Side-chain changes in a nanobody designed against a DUF3077 domain-containing protein

Target, a DUF3077 domain-containing protein: MSPHSLAVSAIEASIETMLLPGSGPVEDAKAETLVVAYFSLLAIDSNEFKHYCERIRRIAERRKEAA

Starting nanobody (each chain numbered sequentially): QVQLVESGGGLVQAGDSLRLSCAASGRTFSIYSMGWFRQALGKEREFVAVILSSLGFTYYTDSVKGRFTISRDNAKNTVYLQMNSLKPEDTAVYYCARTAGYILLSLVFDDGAEYWGQGTQVTVSS

Predicted complex (target, then binder):
């Protein structure tokens, strides 16, 4: 598995946990940490970094709105 | 209320350097992301740089990479922007910003900041 494929797989899995009922700040922090880590390792590029940041933010905002 | 106070702006020539400072209130400074934005006359405010909490991660808009450096001193509750090789295109009011929430990377986007400083003018003459 390439570094890019590993990074995408891990980030996508962490974002999926953010969508589960009862998710909160812990799940958000895990997803952010993975995005930062894989971007720092050059496994994802700047466009992918911004894309994942936007997805994480949107999920957290939707959760806040439902509360 | 959080207060952010920028300083260090001024009039300089192309090629010069400036260091901007942003003093933040409160002892919880170290747990929040801090960032710099700028707004040139007649343009929308744009993201410049962000530094996450004590982890040291930084991210820059493409036009300043390699020339600008964001840093923080948690003991002084202060974030800095070292601006080298300044260009006329860097002329703008520079604003310090902080997120209110726990999504620290939200400062990559203009609408991710809740607290703003009053701004400091940087003018780079050709």
């Amino acid at each position: 598995m390439s570094p890019h494929s590993l990074a995408v797989s891990a980030i996508e899995a962490s974002i999926e946990t953010m969508l589960l009922p009862g998710s909160g700040p812990v799940e958000d922090a895990k997803a952010e940490t993975l995005v930062v880590a894989y971007f720092s390792l050059l496994a994802i590029d700047s466009n992918e970094f911004k894309h994942y940041c936007e997805r994480i933010r949107r999920i957290a905002e939707r959760r806040k709105e439902a509360a | 209320q959080v207060q952010l106070v920028e300083s260090g702006g001024g009039l300089v020539q192309a090629g010069d350097s400036l260091r901007l400072s942003c003093a933040a209130s409160g002892r919880t400074f170290s747990i929040y992301s801090m960032g710099w934005f700028r707004q040139a006359l007649g343009k929308e405010r744009e993201f410049v740089a962000v530094i996450l909490s004590s982890l040291g991660f930084t991210y820059y808009t493409d036009s300043v990479k390699g020339r600008f450096t964001i840093s923080r001193d948690n003991a002084k509750n202060t974030v800095y922007l070292q601006m080298n090789s300044l260009k006329p295109e860097d002329t703008a009011v520079y604003y310090c910003a902080r997120t209110a929430g726990y999504i620290l990377l939200s400062l990559v986007f203009d609408d991710g900041a809740e607290y703003w400083g009053q701004g400091t003018q940087v003018t780079v003459s050709s």

All structures and outcomes described here were computed from models of the interface, not measured.

The first trial made two CDR3 changes to the starting design, the initial reference: Y102R and F109W. Binder Y102 had touched target P25 and hydrogen-bonded to D28, while binder F109 lay against target C53, E54 and R57. Relative to the reference, the pair made the predicted interaction weaker. The variant could not be placed reliably on the target, and neither change could be blamed individually.

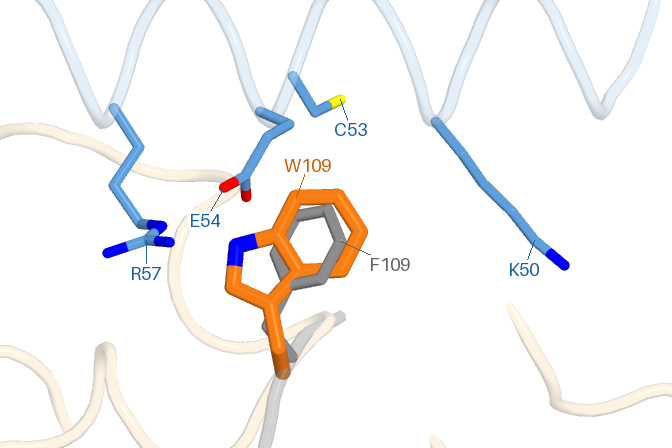
F109W near target K50, C53, E54 and R57, with the old side chain gray, the new one orange and target residues blue. The close-ups each come from a single predicted structure, whose polar contacts are dashed; the text counts only contacts that most of the models share.

Trial 2 combined F57L in CDR2 with F109G. Binder F57 had rested on a hydrophobic patch formed by target V36, F39 and F49, and F109 on the target helix around C53. The variant was expected to bind far more weakly than the reference. No dependable pose emerged, plausibly because removing both rings left too little nonpolar surface to cover these sites.

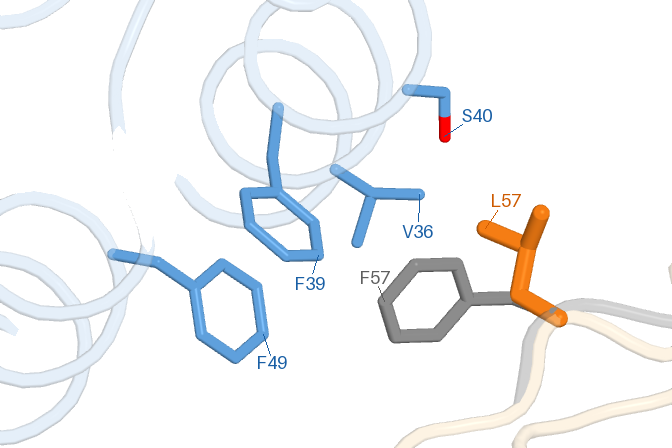
F57L, overlaid on the earlier design's pose, with target V36, F39, S40 and F49.

Trial 3 introduced S106I and V108L in CDR3, where the original residues only grazed target R57 and F49, respectively. The changes had essentially no effect on predicted binding and were not kept. Binder I106 now leaned on target R57, and binder L108 reached target F49 and C53, so added contact did not by itself bring a gain.

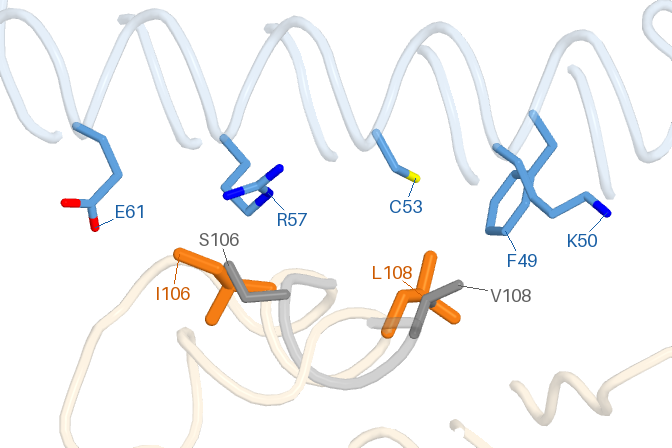
V108L and S106I with target F49, K50, C53, R57 and E61.

In trial 4, F57Y added a hydroxyl to the ring facing target V36, F39 and F49, while Y102F removed one from the residue that hydrogen-bonded to target D28. With both changes, the complex was predicted to form far less readily. Its geometry was uncertain, but burying a polar group in the hydrophobic patch and depriving D28 of a partner were both possible costs.

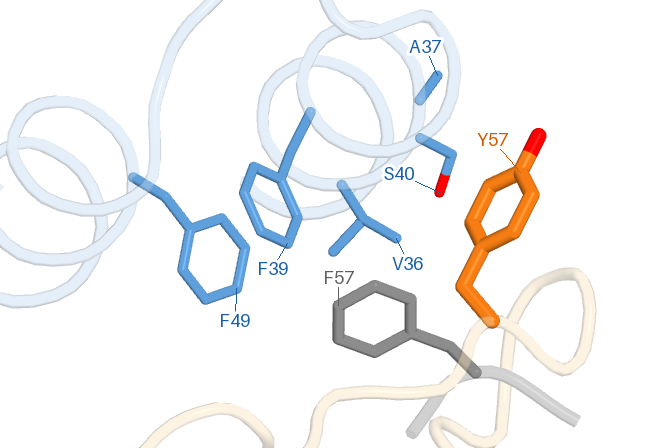
F57Y with target V36, A37, F39, S40 and F49.

Trial 5 paired Y102N, at the contact with target P25 and D28, with V108L, where valine had only brushed target F49. Following these changes, modelled binding was enhanced, and the variant became the reference. Binder N102 kept a hydrogen bond to target D28, and binder L108 settled against target F49 and C53. Binder L55 replaced L105 as a contact for target V36, and binder I103 gained target R57. A compact polar group beside the acid and a longer aliphatic chain on the patch may both have helped, but this trial did not separate them.

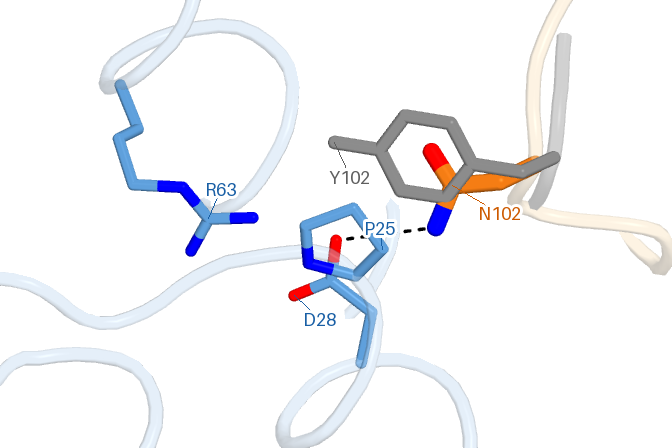
Y102N with target P25, D28 and R63.

Trial 6 tested L104Q, at a CDR3 position that made a backbone hydrogen bond to target E32. The change improved predicted binding and was carried forward. The backbone bond persisted and no new contact appeared, so the contacts did not explain the gain. A polar amide may simply have suited the surroundings of the acidic E32 better than leucine.

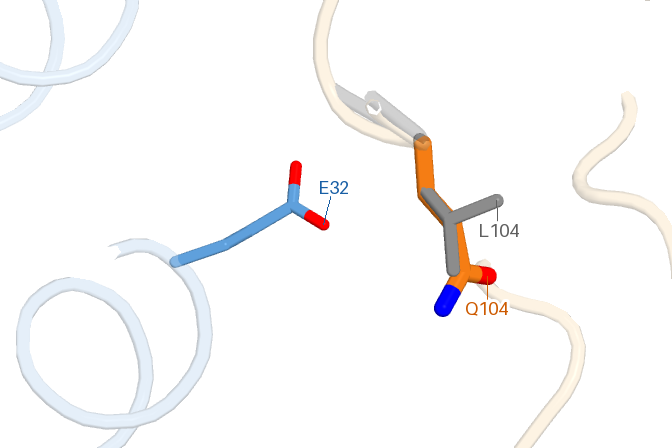
L104Q beside target E32.

Trial 7 applied I103G and Q104P. Binder I103 had bridged target D28, I56, R57 and A60, next to the backbone bond between binder Q104 and target E32. Compared with the reference, the computed interaction was far weaker. No trustworthy pose was obtained. Glycine has no side chain to pack, and proline lacks a backbone NH and restricts loop shape, so either could have disrupted this stretch of CDR3.

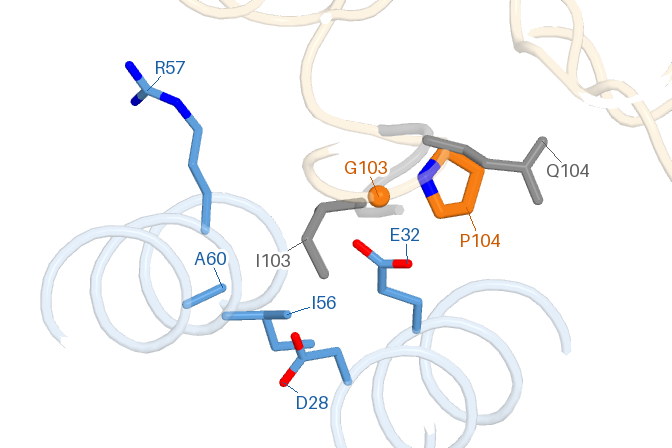
I103G and Q104P with target D28, E32, I56, R57 and A60.

Trial 8 made the single CDR2 change Y59R, replacing a ring that lay against target F39 and F49. This variant was expected to show much weaker binding than the reference. Its position on the target was unresolved. A flexible, charged side chain was probably a poor substitute for an aromatic ring against these phenylalanines.

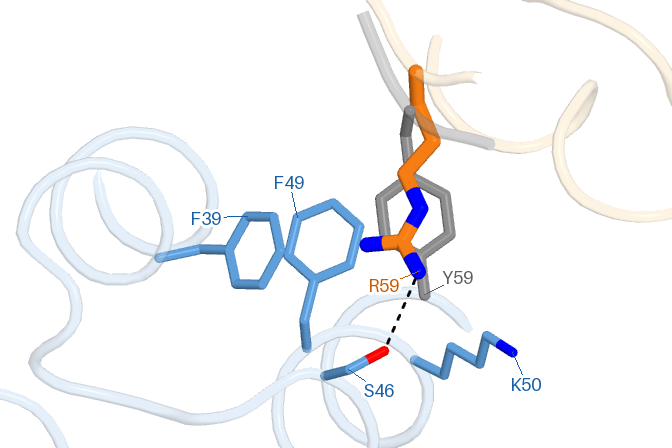
Y59R with target F39, S46, F49 and K50.

Trial 9 introduced A113P and E114D, at CDR3 positions with no persistent target contact. Together they improved predicted binding, and both entered the reference. Neither new residue engaged the target steadily, but binder N102 now packed against target D28, and binder Q104 added packing and a side-chain hydrogen bond to target E32. The effect was presumably indirect, through the shape or stiffness of the loop, and could not be assigned to either change alone.

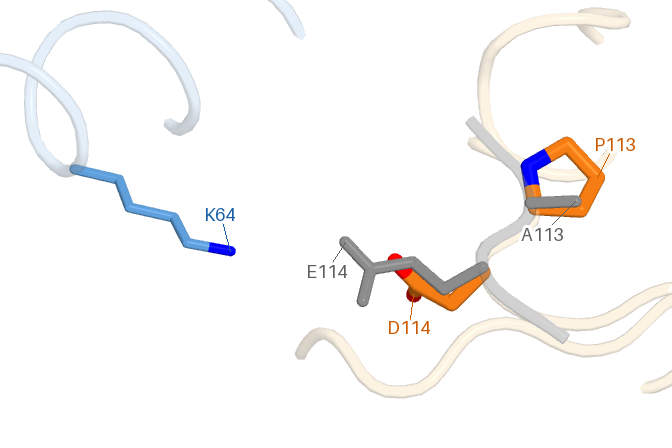
E114D and A113P with target K64.

Trial 10 combined N102I with S106N. Binder N102 had touched target P25 and hydrogen-bonded to D28, and binder S106 by now rested against target R57. The resulting complex was predicted to form much less readily. Binder N106 still met R57, but I102 retained only P25. Binder L55 also lost target V36, and binder I103 lost target I56 and R57. An isoleucine side chain cannot hydrogen-bond to D28, which may have loosened the loop, although S106N could also have contributed.

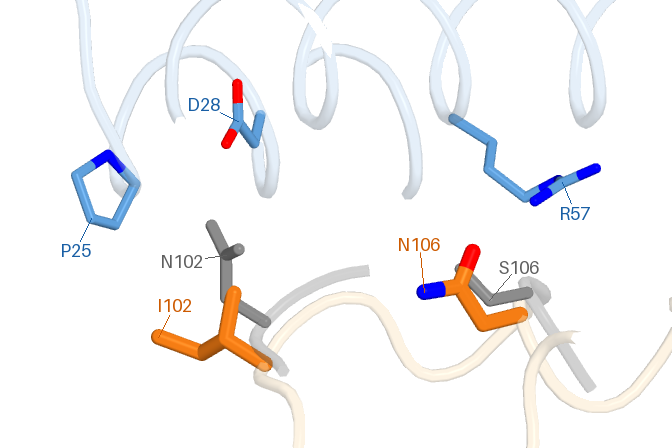
N102I and S106N with target P25, D28 and R57.

Trial 11 made the CDR3 changes L105I and D111L. Binder L105 had contacted target E32, F49 and C53, with a backbone hydrogen bond to E32, while binder D111 formed a salt bridge with target R57. After these changes, modelled binding was sharply reduced. The model gave no reliable arrangement. Leucine could not preserve the charge pair, and isoleucine, branched nearer the backbone, may have fitted poorly at 105; their shares of the loss were unknown.

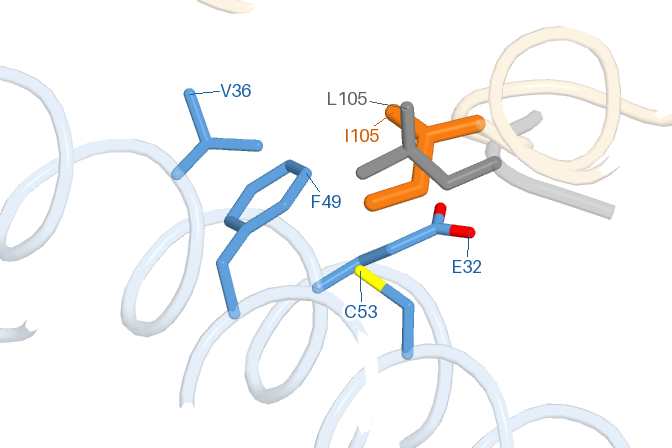
L105I with target E32, V36, F49 and C53.

Trial 12 tested F109L alone, removing the ring that covered target C53, E54 and R57. Relative to the reference, it made the predicted interaction far weaker. Leucine kept E54 and R57, but neither it nor binder L108 reached target C53. Binder Q104 lost its side-chain contacts with target E32, although binder L105 regained target V36. The size and flat shape of phenylalanine apparently supported the neighbouring contacts as well as its own.

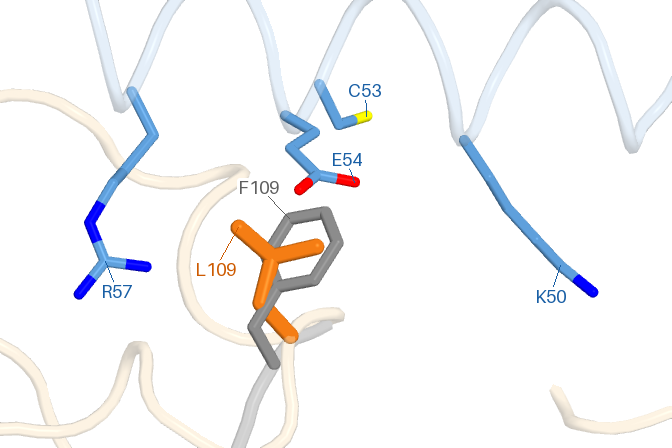
F109L with target K50, C53, E54 and R57.

In trial 13, Q104Y and S106Y replaced the glutamine bonded to target E32 and the serine lying against target R57. The variant was expected to bind much less tightly than the reference. No credible pose was found. Two bulky rings may have crowded the loop, or the glutamine amide may have been missed at E32.

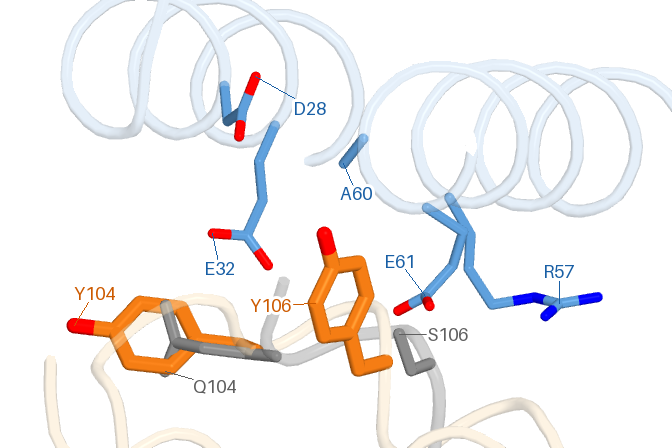
Q104Y and S106Y with target D28, E32, R57, A60 and E61.

Trial 14 restored the starting residue with N102Y, where asparagine had packed against target P25 and D28 and hydrogen-bonded to the latter. The reversal weakened predicted binding. Tyrosine made the same contacts, but binder I103 lost target R57. This isolated an advantage for asparagine in the current design, perhaps because a shorter donor satisfied D28 while letting the adjacent isoleucine sit closer.

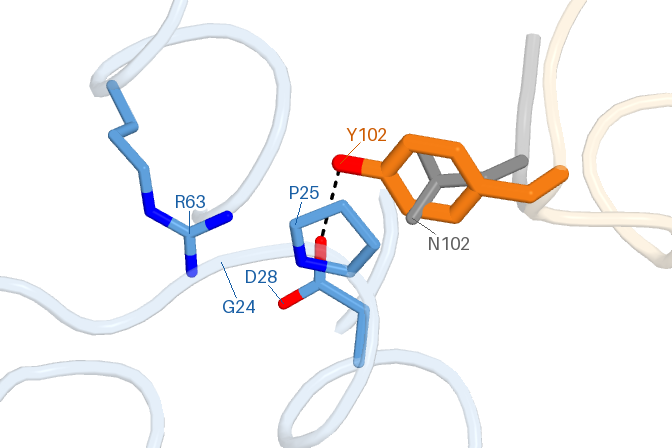
N102Y with target G24, P25, D28 and R63.

Trial 15 examined F57L on its own, at the CDR2 contact with target V36, F39 and F49. With this change, the complex was computed to form far less readily. Leucine touched the same residues, and binder L52 and L105 gained target V36. However, binder N102 lost its hydrogen bond and packing with target D28, and binder I103 lost target I56. The smaller side chain may have shifted how the nanobody sat, at the expense of CDR3.

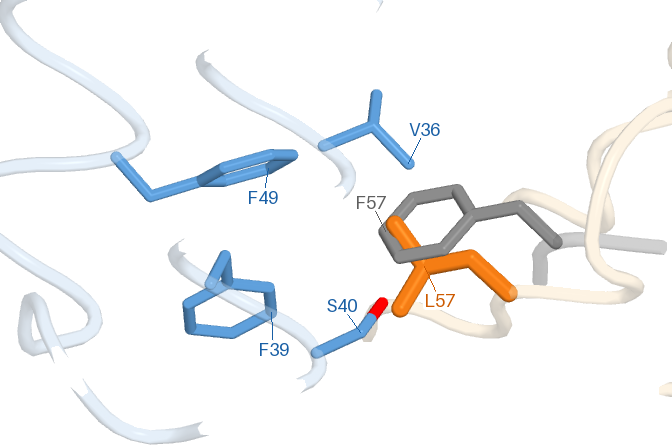
F57L with target V36, F39, S40 and F49.

Trial 16 joined Y59R, at the contact with target F39 and F49, to S106T, at the contact with target R57. Following the pair, predicted binding was greatly reduced. The binder could not be positioned with confidence. Y59R alone had caused a large loss in trial 8 and probably sufficed here, so little could be inferred about threonine.

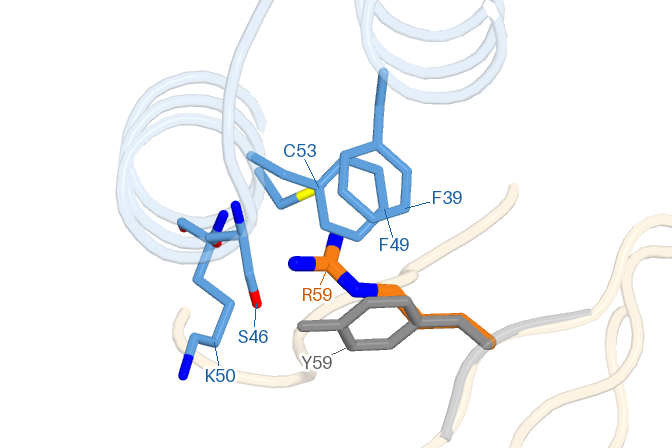
Y59R, overlaid on the earlier design's pose, with target F39, S46, F49, K50 and C53.

Trial 17 used N102K and Q104Y to replace the amides that hydrogen-bonded to target D28 and E32, respectively. Against the reference, the modelled interaction was much weaker. Binder K102 left D28 and only skimmed E32, while binder Y104 kept just the backbone bond. Binder L55 lost target V36, and binder I103 lost target I56 and R57. Lysine formed no salt bridge, suggesting that side-chain length and geometry mattered more here than opposite charge, though the changes were not separated.

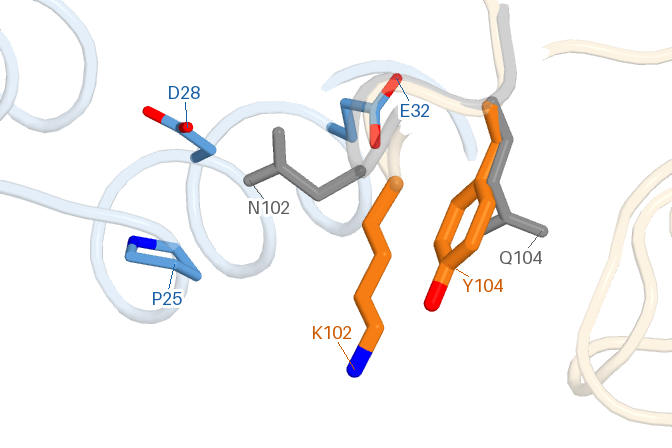
Q104Y and N102K with target P25, D28 and E32.

Trial 18 introduced Y59P in place of the tyrosine resting on target F39 and F49. The variant was expected to show far weaker binding than the reference. Proline made no lasting target contact, and binder Q104 lost its side-chain interactions with target E32. As with arginine, loss of aromatic packing was the likely cause, possibly compounded by backbone distortion.

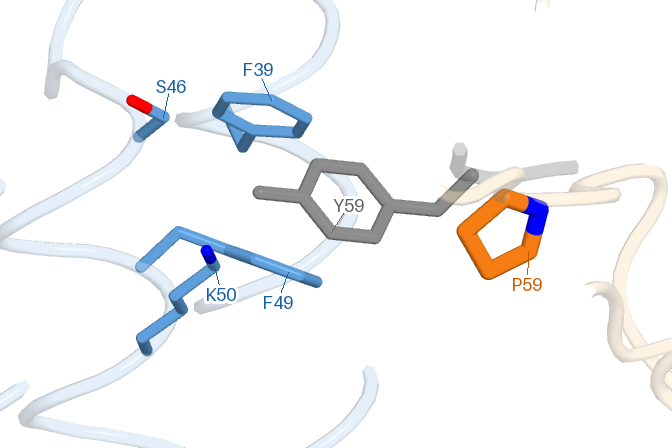
Y59P with target F39, S46, F49 and K50.

The best design was that of trial 9, carrying Y102N, L104Q, V108L, A113P and E114D. It was predicted to bind far better than the starting design, with moderate confidence in the modelled interface.

Final nanobody: QVQLVESGGGLVQAGDSLRLSCAASGRTFSIYSMGWFRQALGKEREFVAVILSSLGFTYYTDSVKGRFTISRDNAKNTVYLQMNSLKPEDTAVYYCARTAGNIQLSLLFDDGPDYWGQGTQVTVSS

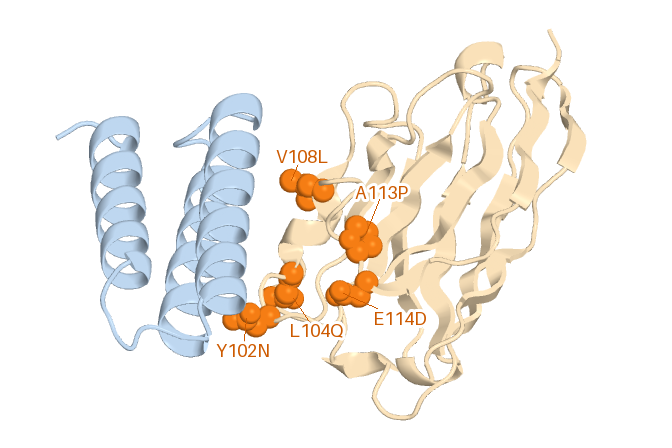
The final complex, with the target pale blue, the binder pale orange and side chains that differ from the start as orange spheres.

Overall, the predictions favored aromatic and aliphatic side chains on the target's helical face. Binder F57 and Y59 covered the patch of target V36, F39 and F49, supported by binder L55, L105 and L108. Binder F109 covered target C53, E54 and R57, and binder I103 spanned target D28, I56, R57 and A60. At the acidic target residues D28 and E32, the preferred partners were the neutral amides of binder N102 and Q104, alongside backbone bonds from 104 and 105 to E32. The best design also kept a small serine at 106 and a salt-bridging aspartate at 111 against target R57, plus the P113 and D114 pair outside the interface.

The predictions argued most directly against leucine at binder positions 57 or 109, arginine or proline at 59, and tyrosine at 102. Evidence from paired changes alone also cautioned against basic or nonpolar residues at 102, glycine or proline at 103 and 104, bulky rings at 104 and 106, and altering L105 together with D111.